# Minibinder design against a pyridoxamine 5'-phosphate oxidase domain protein

The target is a pyridoxamine 5'-phosphate oxidase N-terminal domain-containing protein from Desulfovibrionales.

Target sequence: MRPMTDEEIATLVRRSKWATICSASSEGVPYAVEATPYSDGGDVCFMINPRGGTWKNLCSNPKVLLKYTLTNSRLTWWAGVSAFGTGRFDPDPEAISRGFLLLGEVMGEDYSGVASRPSRPGFSPLLRVTVEQWTGRCSAAPNAPLFTSSSPL

Starting minibinder sequence: SRDEEQRRELTAYLARFKADHGIPDSDGFSAEVFYGRLLTLAGKMRSPDDFDDAVERFMRFQRALNIRIDPRIVREMMRGFFRALDDFRRR

Predicted complex (target, then binder):
């Protein structure tokens, strides 16, 4: 077990189609949902419900934790990445349109039909997280690589 | 234009369907977003056998967006959408 390198963190994040988005109310009540992350301009982005619990929390508390967790079925291989930052729902129509194209690339799908139609004014599904600190820990031994031909990613 | 008329009619269908099934239209996953995805999926269908694949692709889309619509409801919506699209195109 050891800390992950910056390259290992970036590899896990790039290969992940699933991340947990953690937020908290001003009273500290936690809330978490999962979605497919994509990258835009160095930020981690998601298309999610703009009026759900995450949105409600970000109205009063901008702090976000993103969690990327991956294991094999026997738990003999594991990695966990945490991204600490701040989140906002980005209303920019160009960012939303570009975001659907980028998400389509992550999914291996053609989302151009979605991307060509702007969202309604005042409602943005685009959660943008500016990450201030990345950390990671993994099951690999101190001098062993994390990613091999037998690893889950 | 005829494309804009199609869009208005099919998004109206989707908005009604969402309302009838308690699927919020106000959440940024509007009938417009559904229309854009469903129109692309309709364009990829070559036979009725492609319907199951189209449903699976829509299910993956909604999972990516953290949307949780029952697969049976999704199938009903997509059958109605494709029928409405065909009906529009015959006029």
């Amino acid at each position: 077990m050891r800390p992950m390198t910056d390259e290992e963190i970036a590899t896990l994040v790039r290969r992940s189609k699933w991340a947990t988005i953690c937020s908290a109310s001003s009273e500290g009540v936690p809330y978490a949902v999962e979605a497919t992350p994509y990258s835009d301009g160095g930020d981690v982005c998601f298309m999610i419900n703009p009026r759900g619990g995450t949105w409600k929390n970000l109205c009063s508390n901008p702090k976000v934790l993103l969690k990327y967790t991956l294991t094999n079925s026997r738990l003999t291989w594991w990695a966990g990445v945490s991204a600490f930052g701040t989140g906002r729902f980005d209303p920019d129509p160009e960012a939303i349109s570009r975001g659907f194209l980028l998400l389509g690339e992550v999914m291996g799908e053609d989302y151009s039909g979605v991307a060509s139609r702007p969202s309604r004014p005042g409602f943005s599904p685009l959660l943008r997280v500016t990450v201030e600190q990345w950390t990671g820990r993994c099951s690999a031994a101190p001098n062993a690589p994390l990613f091999t031909s037998s690893s889950p990613l | 234009s005829r494309d804009e008329e199609q869009r208005r009619e099919l998004t109206a269908y989707l908005a009604r369907f969402k309302a009838d099934h308690g699927i919020p239209d106000s959440d940024g996953f509007s009938a417009e977003v559904f229309y854009g995805r469903l129109l692309t999926l309709a364009g990829k269908m070559r036979s009725p056998d492609d319907f199951d694949d189209a449903v699976e692709r829509f299910m993956r889309f909604q999972r990516a967006l953290n949307i949780r619509i029952d697969p049976r409801i999704v199938r009903e919506m997509m059958r109605g959408f494709f029928r409405a699209l065909d009906d529009f195109r015959r006029r």

All structures and outcomes here are computed predictions, and none comes from an experiment.

## Step 1: R89L

Binder R89 lies in helix 4 and has no lasting contact with the target. Changing it to leucine leaves predicted binding about the same, so the starting sequence remains the working design.

L89 also stays clear of the target. Binder D27 now settles against target R120, F123 and P125, but these added contacts bring no evident benefit.

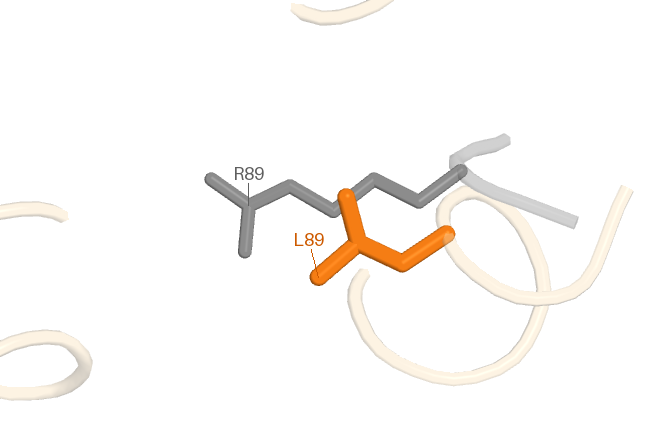
R89L, with the old side chain in gray and the new one in orange; target residues are blue in close-ups, though none is near enough to appear here. In every panel, a dashed line is a polar contact in that particular model; some don't hold up in repeat predictions, and the text doesn't count them.

## Step 2: P24E

P24 sits in the binder loop between helices 1 and 2, without a regular partner on the target. Glutamate here is predicted to strengthen binding, and P24E enters the working design.

E24 finds no partner either, although binder Y35 now rests against target R117. The contacts do not directly explain the gain. Removing proline may let the loop relax, or the negative charge may suit the arginine-rich target surface.

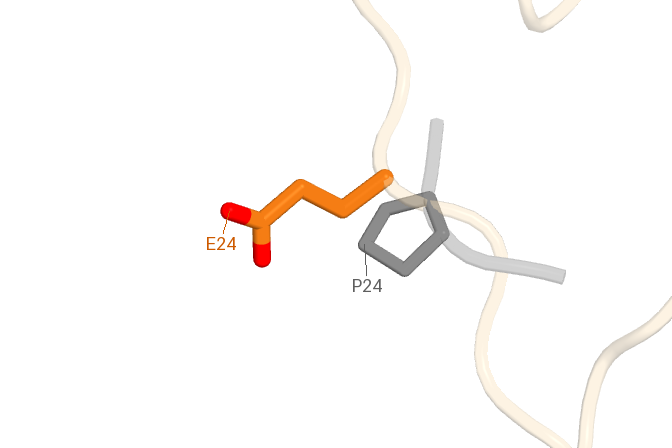
P24E, with no target residue close enough to draw.

## Step 3: Y35L/R60W/F61A

Binder Y35, in helix 2, lies against target R117. In helix 3, R60 touches target M107, hydrogen-bonds to its backbone and forms a salt bridge with target E109, while F61 packs against target Y111 and V114. The triple mutation is strongly disfavored by the calculation and is discarded.

The variant cannot be placed reliably on the target, so its contacts are unknown. Alanine probably leaves a gap where the phenyl ring sat, and tryptophan may fit poorly in place of a flexible arginine, but this step cannot separate the three effects.

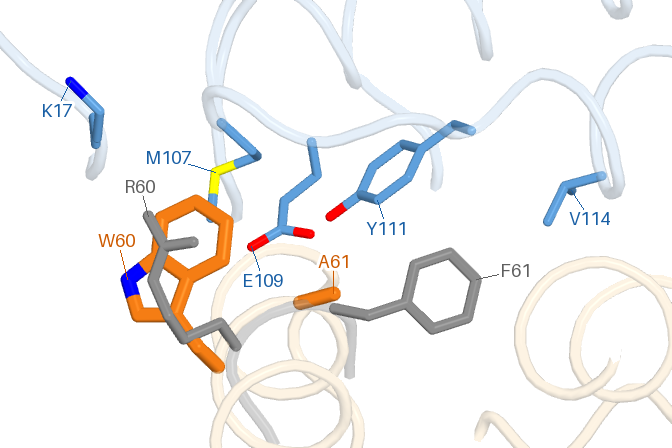
R60W and F61A overlaid on the earlier design's pose, near target K17, M107, E109, Y111 and V114.

## Step 4: F29I/F61I/R68E

F29, in binder helix 2, nestles against target M47, I48 and P125. Binder F61 covers target Y111 and V114, and the binder loop residue R68 pairs with target E34. Together these mutations are expected to reduce affinity sharply, and none is kept.

No dependable binding mode emerges. Isoleucine is hydrophobic, but its shorter, branched shape may not fill the space of an aromatic ring. R68E could add to the problem by turning an attraction to target E34 into a repulsion.

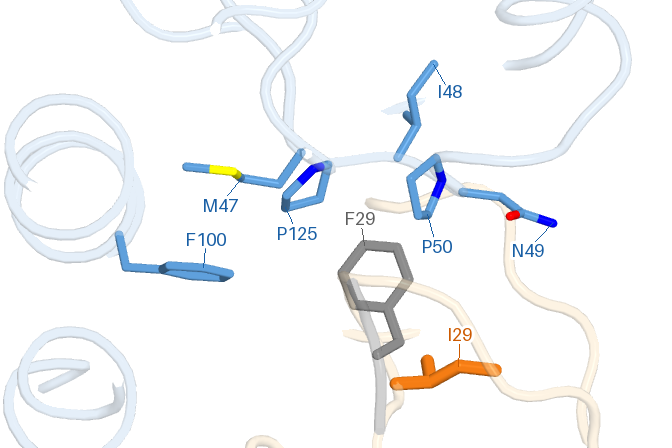
F29I superimposed on the earlier design's pose, among target M47, I48, N49, P50, F100 and P125.

## Step 5: R37Q

From binder helix 2, R37 forms a salt bridge with target E109, hydrogen-bonds to the backbone of target D110 and leans on target Y111. With glutamine in its place, the modelled interaction is about as strong as before. The working design keeps R37.

Q37 retains only the Y111 contact, while binder K44 picks up a salt bridge with target D110. That new pair may compensate, or the polar contacts of R37 may contribute little to begin with.

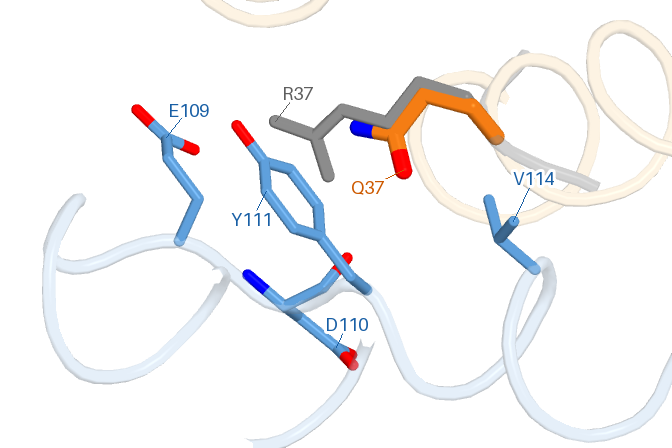
R37Q beside target E109, D110, Y111 and V114.

## Step 6: F29P/R60Y/A64I

Binder F29 contacts target M47, I48 and P125, and binder R60 engages target M107 and E109. A64, in binder helix 3, also touches M107 and shares a backbone-to-backbone hydrogen bond with target T36. The combination is predicted to destabilize the complex severely and is dropped.

The binder's position becomes too uncertain to assign contacts. Proline removes the aromatic surface at 29 and may distort the backbone, tyrosine puts a rigid ring at 60, and isoleucine may crowd a spot where the two backbones meet. Any of these could be responsible.

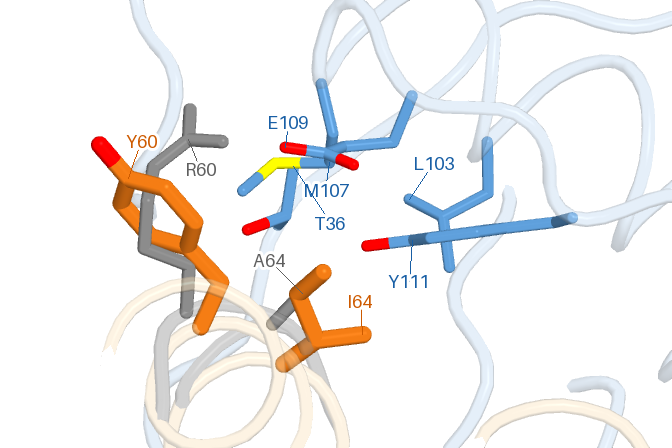
R60Y and A64I laid over the earlier design's pose, with target T36, L103, M107, E109 and Y111.

## Step 7: D25N/R57Q/R60K

All three binder residues form salt bridges: D25, in the loop, with target R120, and R57 and R60, in helix 3, with target E109. R60 also holds target M107 through packing and a hydrogen bond. The calculation shows no real preference for or against the mutations, and the working design stays as it is.

N25 lets go of the target, Q57 still touches E109 and hydrogen-bonds to it, and K60 only grazes M107. Binder R37 gains contact with target V114. Losing three salt bridges at so little cost suggests that they are secondary, perhaps because exposed ion pairs compete with water and R37 remains available to E109.

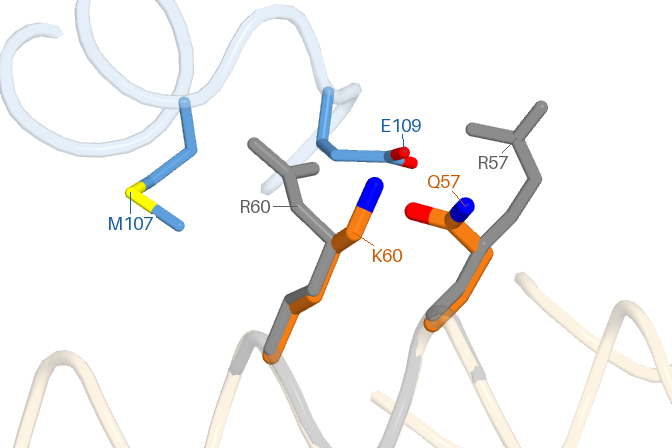
R60K and R57Q next to target M107 and E109.

## Step 8: F61I

Binder F61, whose ring lies against target Y111 and V114, now changes alone. The modelled interaction gets much weaker, so phenylalanine stays.

The variant has no well-defined placement on the target. Hydrophobicity alone seems insufficient here: the site probably needs the reach and flat face of the ring, and a beta-branched side chain may also sit less comfortably in the helix. F61I could account for the result of step 4 by itself, which leaves the effects of F29I and R68E unresolved.

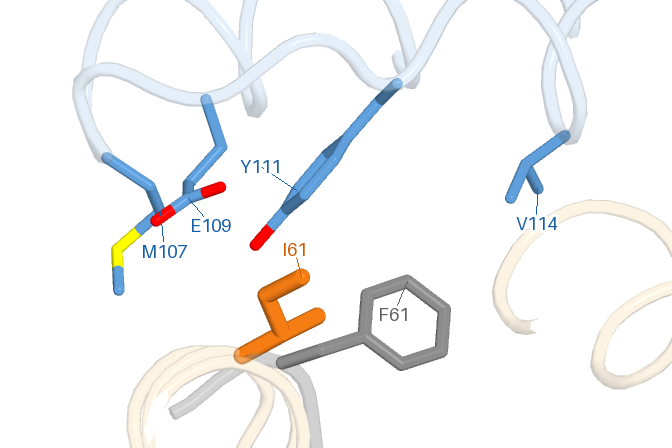
F61I overlaid on the earlier design's pose, facing target M107, E109, Y111 and V114.

## Step 9: D25E/T40Y/A64F

Binder D25 pairs with target R120, and T40, in helix 2, touches target D110. Binder A64 sits against target M107, with its backbone bonded to that of target T36. A large reduction in affinity is expected from these mutations, and they are set aside.

The prediction yields no trustworthy contacts. As in step 6, a bulky residue replaces A64 and plausibly forces the backbones apart. Neither step isolates that change, however, and the larger side chains at 25 and 40 may contribute.

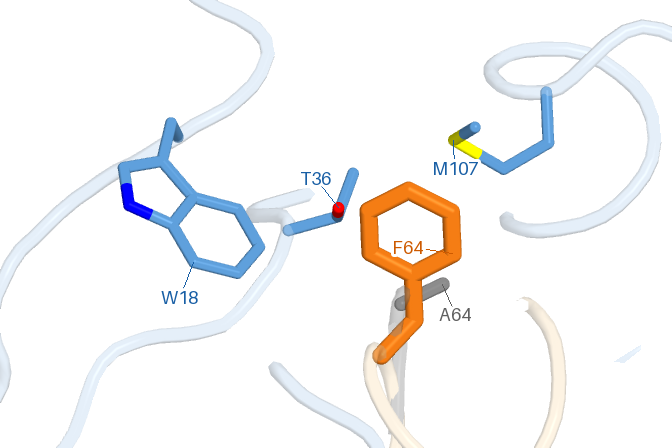
A64F with target W18, T36 and M107.

## Step 10: R7Y

In binder helix 1, R7 places its positive charge close to that of target R117. Tyrosine is predicted to leave the stability of the complex essentially unchanged and is not adopted.

Y7 packs against R117, while binder T40 loses contact with target D110. Relieving a like-charge pairing can help, but two flexible surface arginines may repel only weakly.

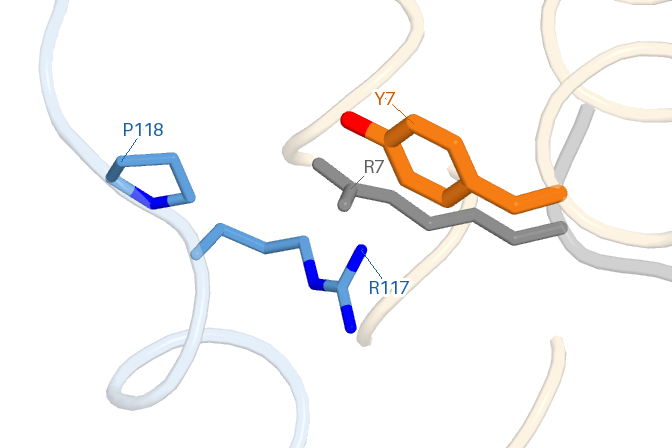
R7Y near target R117 and P118.

## Step 11: S26N/R57H/R60W

The binder loop residue S26 just brushes target N49. Binder R57 and R60 both pair with target E109, and R60 also contacts target M107. The calculation heavily disfavors this set, leaving the working design unchanged.

The binder has no convincing docked position. Since step 7 tolerates the loss of both salt bridges, shape is a likelier cause than charge. Every variant so far with an aromatic residue at 60 fares badly, though each carries other mutations too.

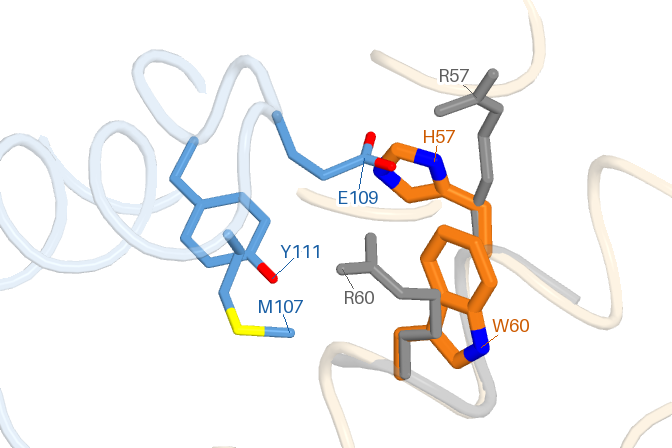
R60W and R57H superimposed on the earlier design's pose, beside target M107, E109 and Y111.

## Step 12: S26P/F29W/S30K

Binder S26 and S30 make glancing contacts with target N49 and R120, respectively. Between them, F29 rests on target M47, I48 and P125. These mutations are expected to enhance affinity, and all three join the working design.

W29 gives up M47 but spreads across target I48, N49, P50, F123 and P125, whereas P26 and K30 have no persistent partners. Binder D27 gains a backbone hydrogen bond to target R120, binder V33 reaches target V114, and binder Y35 leaves target R117. The broader indole ring is a plausible source of the gain, although proline may also stiffen the loop, and no variant tests the three separately.

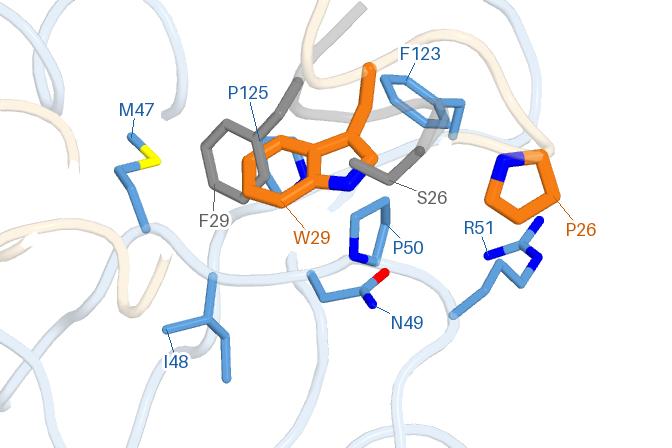
F29W and S26P with target M47, I48, N49, P50, R51, F123 and P125.

## Step 13: V33I

Binder V33, in helix 2, contacts target F100 and V114. Isoleucine makes little difference to predicted binding, so valine is retained.

I33 touches the same two residues. This hydrophobic patch apparently has room for an extra carbon but gains little from it.

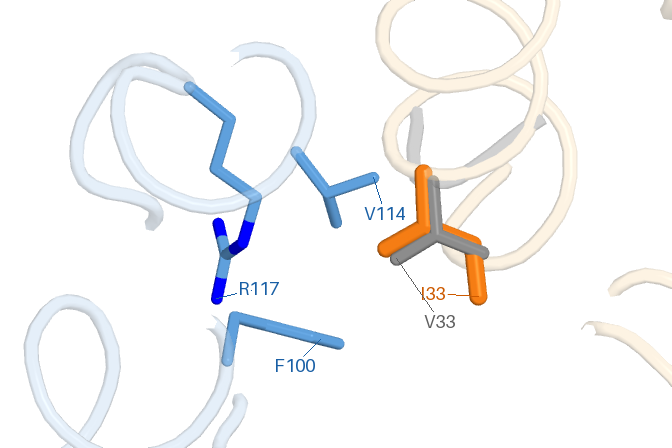
Binder V33I beside target F100, V114 and R117.

## Step 14: V33L/R57Y/L65Q

Binder V33 meets target F100 and V114, binder R57 pairs with target E109, and L65, in binder helix 3, lies against target M47. This variant is predicted to weaken binding greatly and goes no further.

Its arrangement on the target is unresolved. Glutamine at 65 would bring a polar amide into a hydrophobic contact, a likely penalty if it finds no hydrogen-bond partner. The different branching of L33 or the bulk of Y57 could also matter.

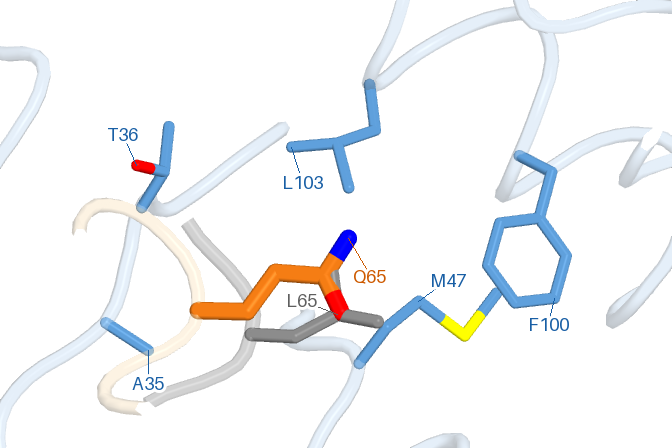
L65Q laid over the earlier design's pose, among target A35, T36, M47, F100 and L103.

## Step 15: T11V/V33I/R37L

T11, in binder helix 1, makes no consistent target contact. Binder V33 touches target F100 and V114, and binder R37 engages target E109, D110 and Y111. The modelled interaction holds roughly level, and the mutations are not carried forward.

V11 remains off the interface, I33 keeps both partners, and L37 keeps only Y111. Binder P26 gains contact with target R51, as does binder F61 with target F100. Together with step 5, this suggests that the charge at 37 is dispensable. All three side chains tried there preserve the packing against Y111.

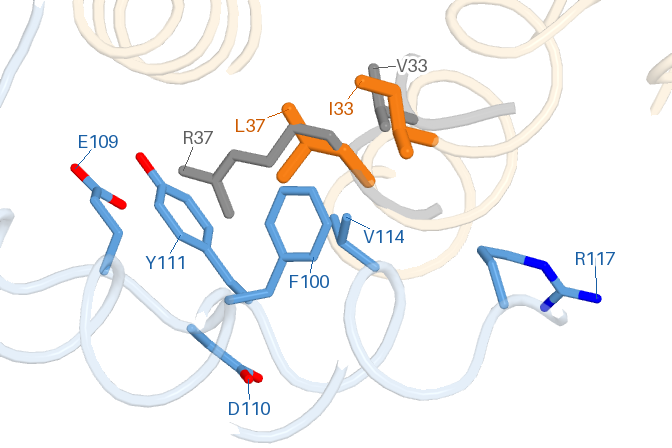
Binder R37L and V33I with target F100, E109, D110, Y111, V114 and R117.

## Step 16: R7G

In the current working design, binder R7 only skims target S116, R117 and P118. Removing its side chain is expected to have little effect on affinity, and R7 stays.

G7 has no regular contact with the target, while binder Y35 returns to target R117. Position 7 appears to be peripheral.

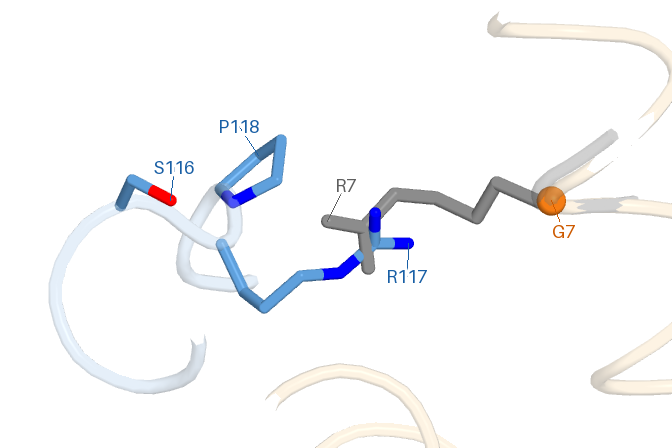
R7G near target S116, R117 and P118.

## Step 17: R7F/A15R/G36E

In binder helix 1, R7 lightly touches target S116, R117 and P118, and A15 has no lasting partner. G36, in binder helix 2, just reaches target G113 and V114. The set is neither favored nor disfavored by the calculation, so the working design stands.

F7 packs against target R117, and R15 stays off the interface. E36 lies against target G113, V114 and R117 and forms a salt bridge with the arginine. The cost of desolvating and ordering these side chains may offset the added contacts.

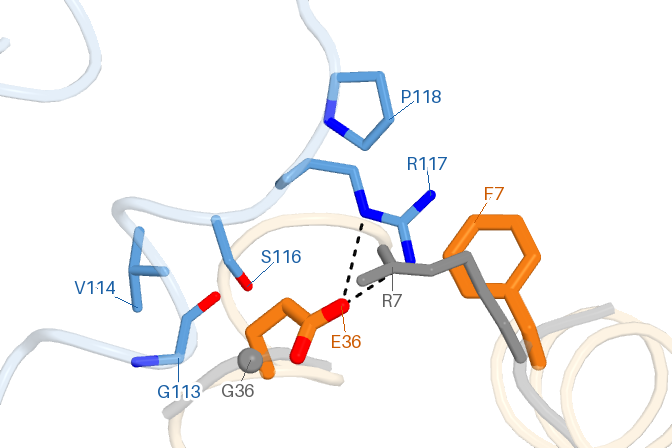
G36E and R7F with target G113, V114, S116, R117 and P118.

## The final design

The best design is the one from step 12. It carries P24E/S26P/F29W/S30K and is predicted to bind more strongly than the starting design, with a confidently modelled interface.

Final sequence: SRDEEQRRELTAYLARFKADHGIEDPDGWKAEVFYGRLLTLAGKMRSPDDFDDAVERFMRFQRALNIRIDPRIVREMMRGFFRALDDFRRR

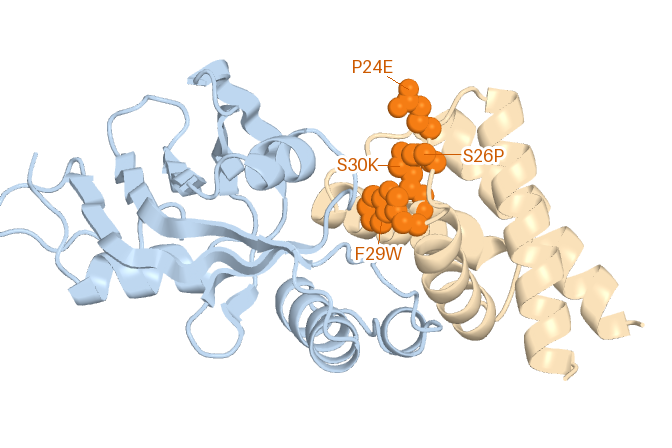
The whole final complex, with the target in pale blue, the binder in pale orange and the side chains that differ from the start as orange spheres.

## What this target wants from a binder

The predictions favor closely fitted hydrophobic packing from binder helices 2 and 3. The clearest case is phenylalanine at 61, against target Y111 and V114, where even isoleucine is strongly disfavored. Valine or isoleucine at binder position 33 suits target F100 and V114. Evidence from combined mutations also points to a broad aromatic at 29 for the target loops around P50 and P125, a small residue at 64 where the backbone meets target T36, and a hydrophobic residue at 65 against target M47.

Polar contacts surround this core. Binder R37, R57 and R60 converge on target E109, yet the calculations tolerate glutamine or leucine at 37, and glutamine at 57 together with lysine at 60. Binder E32 pairs with target R117 and R120, and binder N66 hydrogen-bonds to the backbone of target E34, though neither is tested by mutation. Glutamate is favored over proline at binder position 24 despite having no steady partner.

The predictions argue against losing the ring at 61 and, less certainly, against losing the ring at 29, placing an aromatic at 60, enlarging 64 or making 65 polar. They show no clear reward for extra contacts with target R117 from binder positions 7 and 36.